# Fitting a nanobody to a helical face of TusB

This site on TusB, a protein from Alteromonadaceae, posed a problem of mixed chemistry. Nonpolar side chains shared one helix with a glutamate and a lysine, and more polar groups lay on nearby strands and loops. A binder had to cover greasy surface without stranding charges away from water.

Target sequence: MILHKLSHSPYSQKNFVSLLTRITDKDGILLTQDATYALSSTEYCQLLLKQTVNVYALEPDTIARGIQPVMSEIQLVDYAEFVTLALKYNNVISW

Starting nanobody (VHH), 125 residues: QVQLQESGGGLVQAGGSLRLSCAASGGTSSIDVMGWFRQAPGKEREFVAASNLSTGSTYYADSVRGRFTISRDNAKNTVYLEMNSLKPEDTAVYYCAAPRVYEDGDDLDVTFDFWGQGTQVTVSS

Predicted structure:
Amino acid sequence: MILHKLSHSPYSQKNFVSLLTRITDKDGILLTQDATYALSSTEYCQLLLKQTVNVYALEPDTIARGIQPVMSEIQLVDYAEFVTLALKYNNVISW
Amino acid sequence: QVQLQESGGGLVQAGGSLRLSCAASGGTSSIDVMGWFRQAPGKEREFVAASNLSTGSTYYADSVRGRFTISRDNAKNTVYLEMNSLKPEDTAVYYCAAPRVYEDGDDLDVTFDFWGQGTQVTVSS
């Protein structure tokens, strides 16, 4: 199981399509920093949720950007929950 | 600097129960997560359970889910591991840890700098 940590805006992420081909339904996706802008787009959220139900976004980064999430299926996590995600997954890969 | 002290280990028969404690001291205001790891002789240290100290959310390794329960007492900066239905394969040194978020350049990561000295749990058949 891999936790895929995204930190760049979905509108500028050069490897986004390649990332989607690598995600299994047992993997997790964590949106951090500018990647949290994906939370404002139903289209991007749906694409991520198609790969896995385990989609998370870092709450401090979401709040700092004034983002109102459009889909409740993506779980907001604080720093402590981020730590527990890192413990759950065998490997954390940053994109 | 954070210091962690485990207690409550010992010898118990298979099917029995133990309760481990881990007390944190020294700069504890920065601790958001506390958890338990274990290391059996000749094996790698493995994750057992963790608690989010702010929300009370818990996470367990699959090998202990349903048998072990982590809980907390924030007033005492202490977490507990209630271990039920113990098996000989649960025999290990159990370590308390306080992993924390660490900024690595412009990214966030997890570091495991704070560990207790360990407490022995031995389960006889």

All structures and changes in binding were predicted by computer, and none was measured in an experiment. Residues are numbered sequentially along each chain, not by an antibody scheme. Every swap was made in the nanobody, on the best design so far, called the baseline.

## Arginine in place of Asn52

The starting design had no reliable placement on the target, so Asn52, in the CDR2 binding loop, had no assignable partners. With arginine there, the variant ranked lower. It could not be placed either, leaving the decline unexplained.

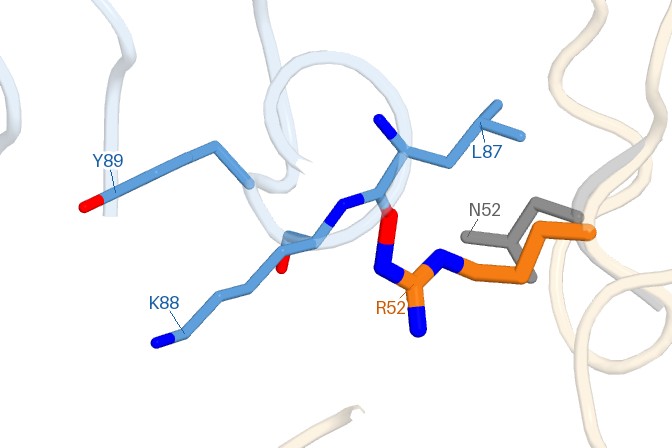
Arginine (orange) in place of Asn52 (gray), with target Leu87, Lys88 and Tyr89 (blue) and the old binder laid onto the new pose. Throughout, dashed lines are the polar contacts of just the one model drawn; only those that persist from model to model count as bonds in the text.

## Glutamate in place of Asn52, leucine in place of Asp107

This variant added a negative charge to CDR2 and removed one from CDR3, at positions with no known contacts. It underperformed in silico. Its pose stayed uncertain, and neither swap could be singled out.

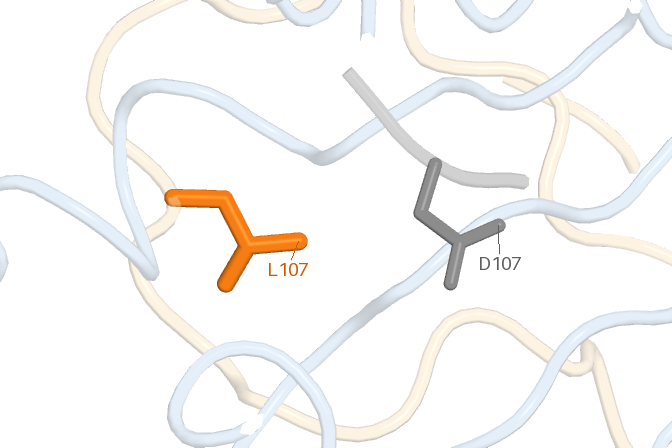
Leucine in place of Asp107, with the old binder laid onto the new pose and no target residue near enough to draw.

## Tyrosine in place of Leu108

Leu108 in CDR3, also without established partners, gave way to a larger, aromatic side chain. The variant scored about level with the baseline and was set aside. No dependable pose emerged.

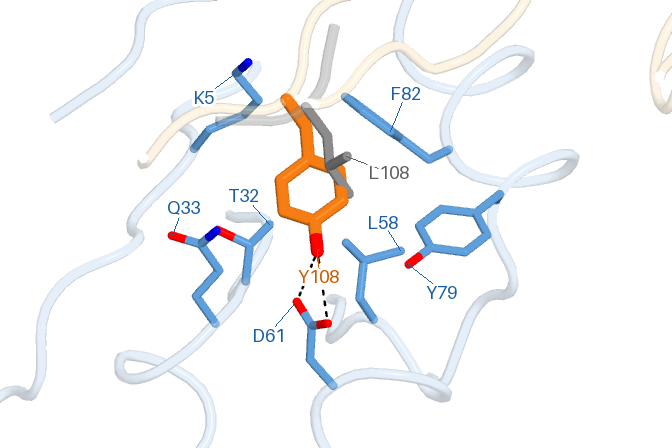
Tyrosine in place of Leu108, with target residues including Lys5, Gln33, Tyr79 and Phe82.

## Alanine in place of Val33, isoleucine in place of Phe112

Two nonpolar residues with undefined contacts were made smaller, Val33 in CDR1 and Phe112 in CDR3. The pair outperformed the starting design in silico and became the baseline.

A credible pose appeared, with Ala33 against target Val83 and Thr84, and Ile112 against target Leu87 and Asn90. Reduced bulk may have let the helix settle against the nanobody, though neither swap was tested alone.

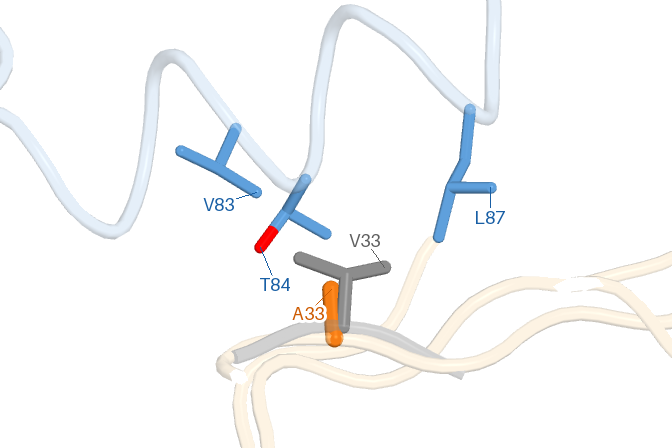
Alanine in place of Val33, with target Val83, Thr84 and Leu87 and the old binder laid onto the new pose.

## Glycine in place of Pro99

The ring of Pro99 in CDR3 rested on target Val83 and Leu87. Swapping it for glycine was expected to hurt, and proline stayed. The pose became unreliable, perhaps because this particular baseline had too little other packing to spare the ring.

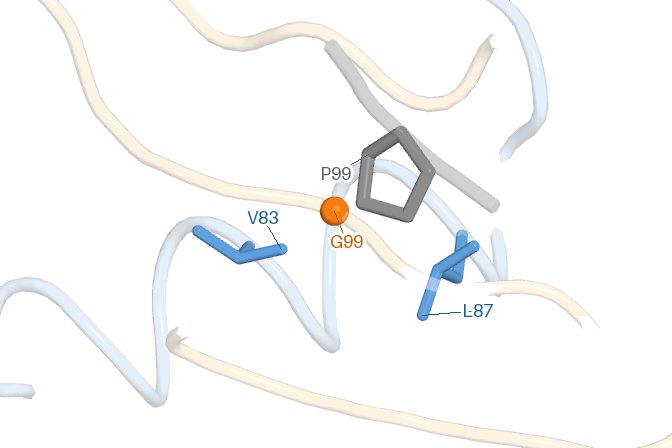
Glycine in place of Pro99, with target Val83 and Leu87.

## Aspartate in place of Ser51, asparagine in place of Val110

Ser51 in CDR2 grazed target Thr84, while Val110 in CDR3 lay against target Phe82 and Ala86. The double swap scored below the baseline and left no trustworthy pose. Either new polar group might have been costly to remove from water, but their effects could not be separated.

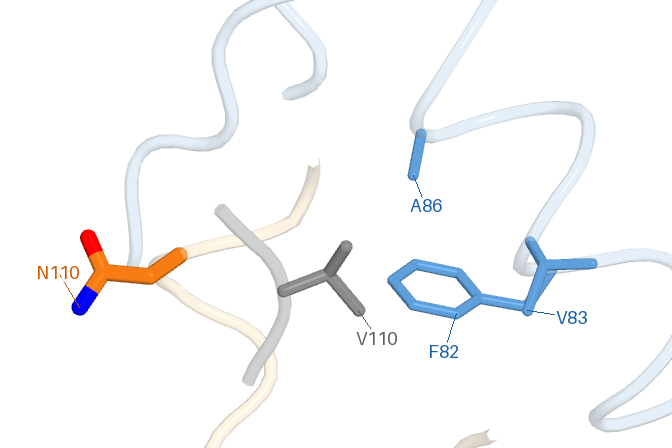
Asparagine in place of Val110, with target Phe82, Val83 and Ala86.

## Leucine in place of Asp32

Asp32 in CDR1 made only glancing contact with target Val83. Leucine there was expected to enhance affinity, and it was carried forward.

Leu32 packed against that same valine. A carboxylate gains little from a hydrocarbon neighbor and prefers to stay hydrated, whereas leucine can shield such a neighbor from water. That better match probably accounted for the gain.

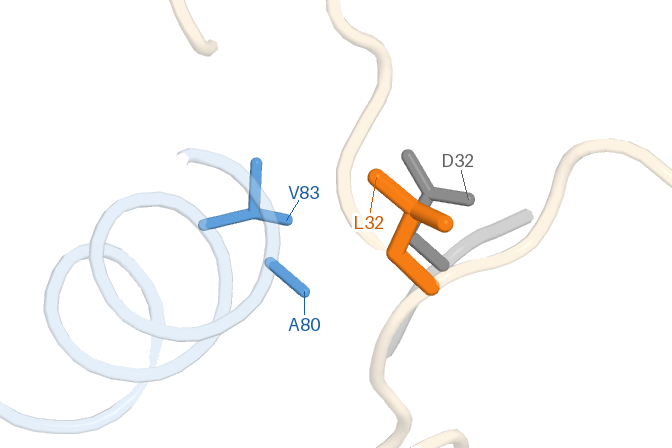
Leucine in place of Asp32, with target Ala80 and Val83.

## Lysine in place of Asp113

This swap reversed the charge of a CDR3 residue that had no consistent target contact. The ranking hardly moved, and aspartate was retained.

Lys113 lay against target Leu87 and Asn90 and hydrogen-bonded to the latter's backbone. However, binder Ile112 lost its packing on both, and the backbone of binder Leu108 lost a hydrogen bond to target Lys5. Gains and losses plausibly cancelled.

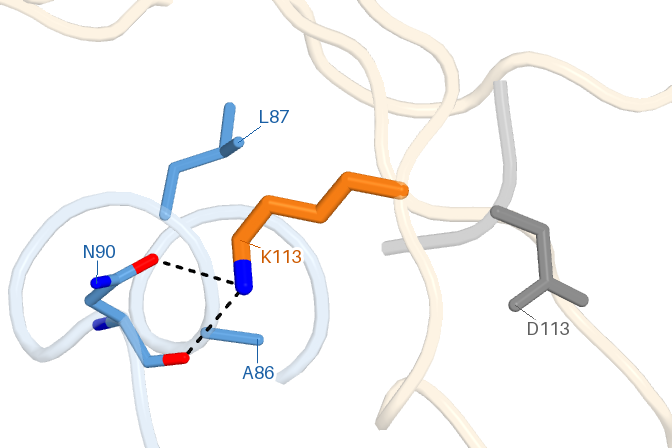
Lysine in place of Asp113, with target Ala86, Leu87 and Asn90.

## Glutamine in place of Ala33, glycines in place of Ser51 and Asp109

Ala33 sat against target Val83 and Thr84, Ser51 brushed that threonine, and Asp109 in CDR3 formed a salt bridge with target Lys5. The variant replacing all three ranked far lower and could not be placed reliably. Crowding at position 33, the missing charge pair or a looser backbone could each have contributed.

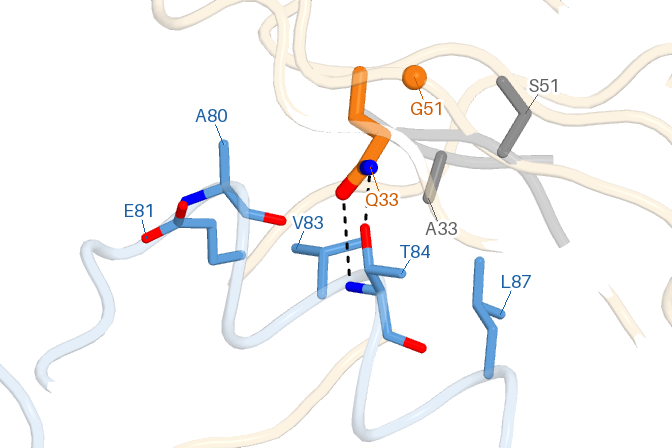
Glutamine in place of Ala33 and glycine in place of Ser51, with target Ala80, Glu81, Val83, Thr84 and Leu87.

## Histidine in place of Asn52, arginine in place of Ser57, aspartate in place of Ala97

Asn52 lay on target Ala80 and Thr84 and hydrogen-bonded to target Glu81. Ser57 in CDR2 just reached that glutamate, and Ala97 in CDR3 skimmed target Leu87. Together, the swaps were expected to reduce affinity sharply.

No clear pose remained. A charge beside the target's leucine, or extra bulk at position 52, may have been responsible.

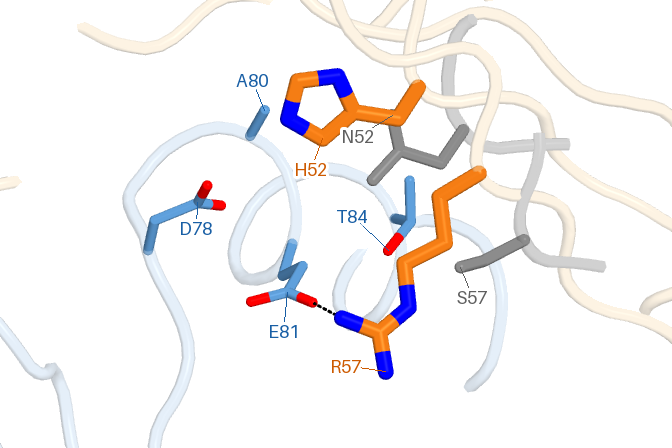
Histidine in place of Asn52 and arginine in place of Ser57, with target Asp78, Ala80, Glu81 and Thr84.

## Glycines in place of Pro99 and Val110, lysine in place of Asp113

Within CDR3, Pro99 covered target Val83 and Leu87, Val110 met target Phe82 and Ala86, and Asp113 had no regular partner. The combination ranked alongside the baseline and was not adopted.

Both glycines made only faint contact, while Lys113 leaned on target Leu87 and hydrogen-bonded to the backbone of target Ala86 and Asn90. Binder Thr111 gained packing on target Phe82 and Val83, and binder Val101 moved from target Val83 to Tyr79. This repacking may have offset the losses, which included binder Ala50's contact with target Leu87.

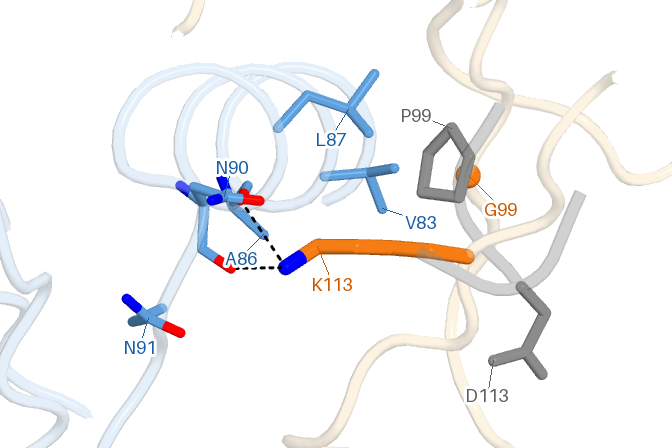
Lysine in place of Asp113 and glycine in place of Pro99, with target Val83, Ala86, Leu87, Asn90 and Asn91.

## Leucine in place of Gly35

Gly35 in CDR1 lay just within reach of target Leu87. Leucine scored far below it, and the pose was no longer dependable. The space left by glycine was probably needed, either for the target's leucine or for the nanobody's own packing.

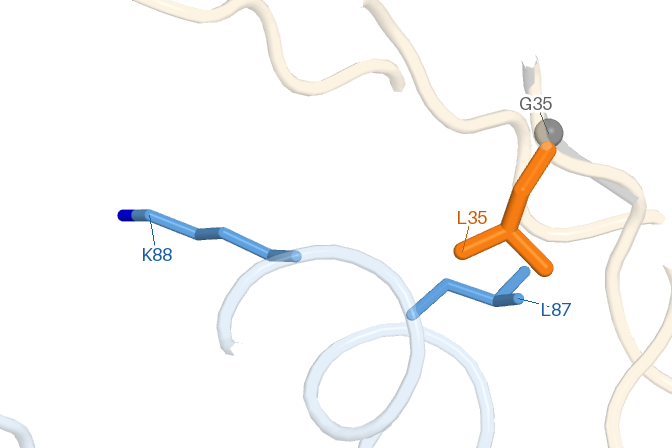
Leucine in place of Gly35, with target Leu87 and Lys88 and the variant laid onto the earlier design's pose.

## Tyrosine in place of Ile112

Ile112 nestled against target Leu87 and Asn90. The tyrosine variant underperformed in silico. Tyr112 packed against target Ala86 and Leu87 and hydrogen-bonded to the alanine's backbone, but no longer met target Asn90. The new bond apparently did not make up for a poorer fit of the large ring.

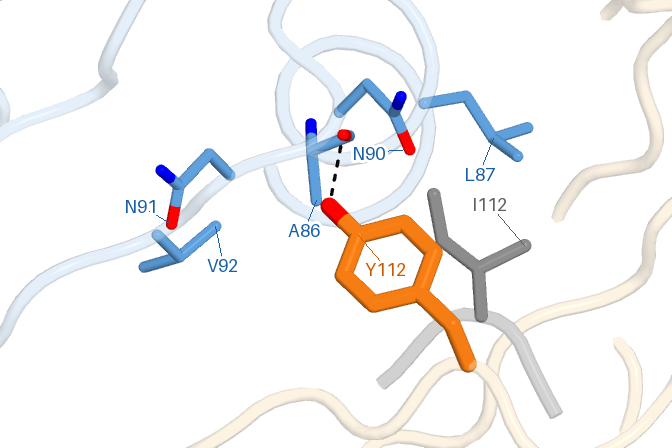
Tyrosine in place of Ile112, with target Ala86, Leu87, Asn90, Asn91 and Val92.

## Glycine in place of Val110

This swap removed the side chain that met target Phe82 and Ala86. It was expected neither to help nor to hurt, and valine stayed.

Gly110 only skimmed those residues and target Val92. Binder Leu32 also lost its packing on target Val83, and binder Asp106 its backbone hydrogen bond to target Gln33. The contacts did not explain why this cost so little.

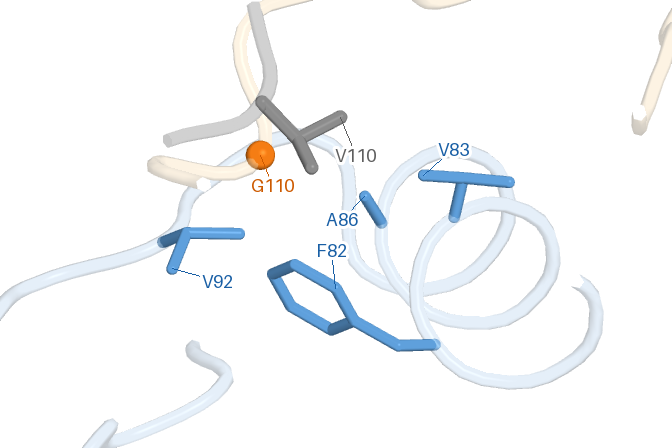
Glycine in place of Val110, with target Phe82, Val83, Ala86 and Val92.

## Glycine in place of Pro99, with Leu32 present

Pro99 still rested on target Val83 and Leu87 when it was again swapped alone. The variant ranked higher and became the baseline.

Gly99 only grazed target Val83, but the rest of CDR3 adjusted. Val101 shifted from target Val83 to Tyr79, Asp107 hydrogen-bonded to target Gln33, and Ile112 reached target Ala86. Backbone hydrogen bonds from binder Asp106 and Leu108 were lost.

Only Leu32 distinguished this variant from the earlier lone Gly99 swap. With leucine covering target Val83, the loop may have been free to profit from glycine's flexibility.

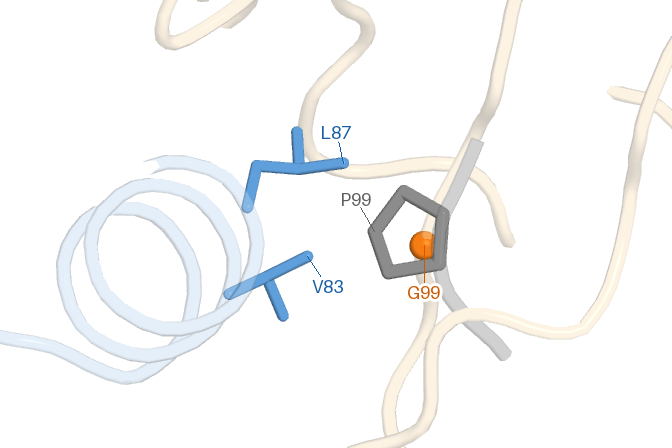
Glycine in place of Pro99, with target Val83 and Leu87.

## Valine in place of Ser51, proline in place of Asn52, isoleucine in place of Leu108

Ser51 brushed target Thr84, Asn52 lay on target Ala80 and Thr84 while hydrogen-bonding to Glu81, and Leu108 met target Tyr79. The triple swap scored above the baseline and was kept.

Val51 remained marginal, and Pro52 preserved the packing without the hydrogen bond. Ile108 stayed on target Tyr79, and its backbone bonded to target Lys5. Binder Asp107 gained a salt bridge to that lysine and Asp106 regained its bond to target Gln33, while binder Tyr59 lost target Glu81. A stiffer CDR2 or better polar pairing in CDR3 could explain the gain, but no single swap could be credited.

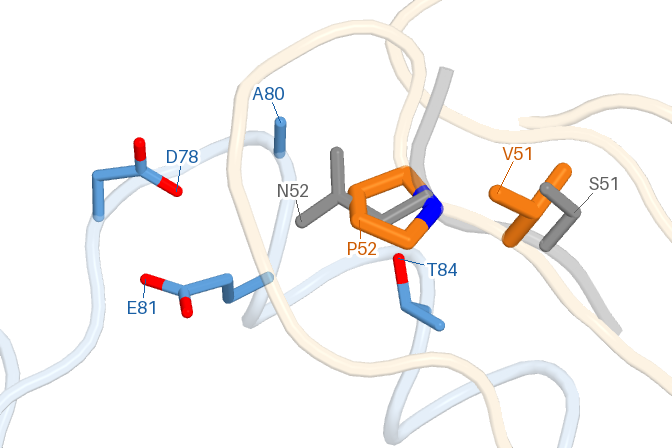
Proline in place of Asn52 and valine in place of Ser51, with target Asp78, Ala80, Glu81 and Thr84.

## Threonine in place of Val51, leucine in place of Pro52, alanine in place of Ser54

In CDR2, Pro52 pressed on target Ala80 and Thr84, Val51 lightly touched that threonine, and Ser54 skirted target Asp78 and Ala80. Replacing all three was expected to hurt badly. The pose became uncertain, possibly because leucine was too bulky or changed the loop's shape, though the other swaps could have shared the blame.

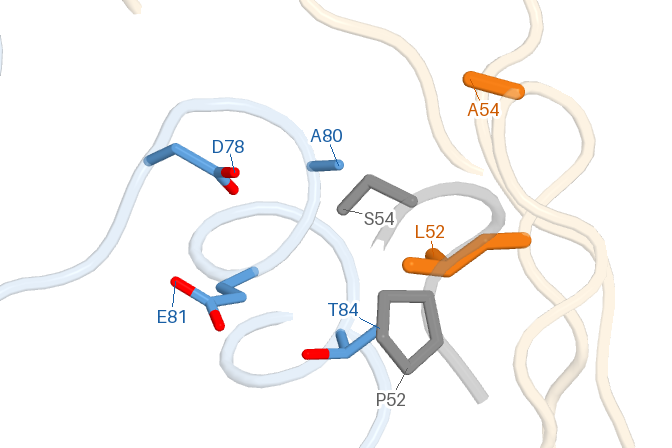
Leucine in place of Pro52 and alanine in place of Ser54, with target Asp78, Ala80, Glu81 and Thr84.

## What the predictions favored

The best design carried Leu32, Ala33, Val51, Pro52, Gly99, Ile108 and Ile112. It ranked far higher than the start, with moderate confidence in its predicted interface.

Final sequence: QVQLQESGGGLVQAGGSLRLSCAASGGTSSILAMGWFRQAPGKEREFVAAVPLSTGSTYYADSVRGRFTISRDNAKNTVYLEMNSLKPEDTAVYYCAAGRVYEDGDDIDVTIDFWGQGTQVTVSS

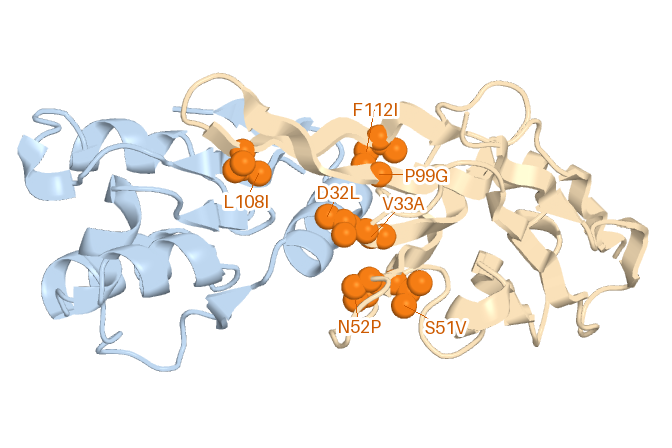
The whole final complex, with the target pale blue, the binder pale orange and side chains that differ from the start as orange spheres.

The predictions favored compact nonpolar side chains along the target helix. Binder Leu32, Ala33 and Pro52 together covered target Tyr79, Ala80, Val83 and Thr84, with the clearest evidence for Leu32. Binder Ala50, Ile112 and framework Phe37 and Phe47 surrounded target Leu87, while binder Tyr59 lay across target Thr84, Leu85 and Lys88.

In CDR3, they favored aliphatic Val101 and Ile108 against target Tyr79, and the best design paired acidic Asp107 and Asp109 with target Lys5. Binder Asp107 and the Asp106 backbone engaged target Gln33. The side chain at binder position 110 appeared dispensable, and glycine at 99 helped only once Leu32 was present.

The predictions argued against bulk at binder position 35 and tyrosine at 112, even with its added hydrogen bond. Less firmly, since most such swaps came in groups, they disfavored larger residues at 33 and 52 and acidic ones at 51 and 97.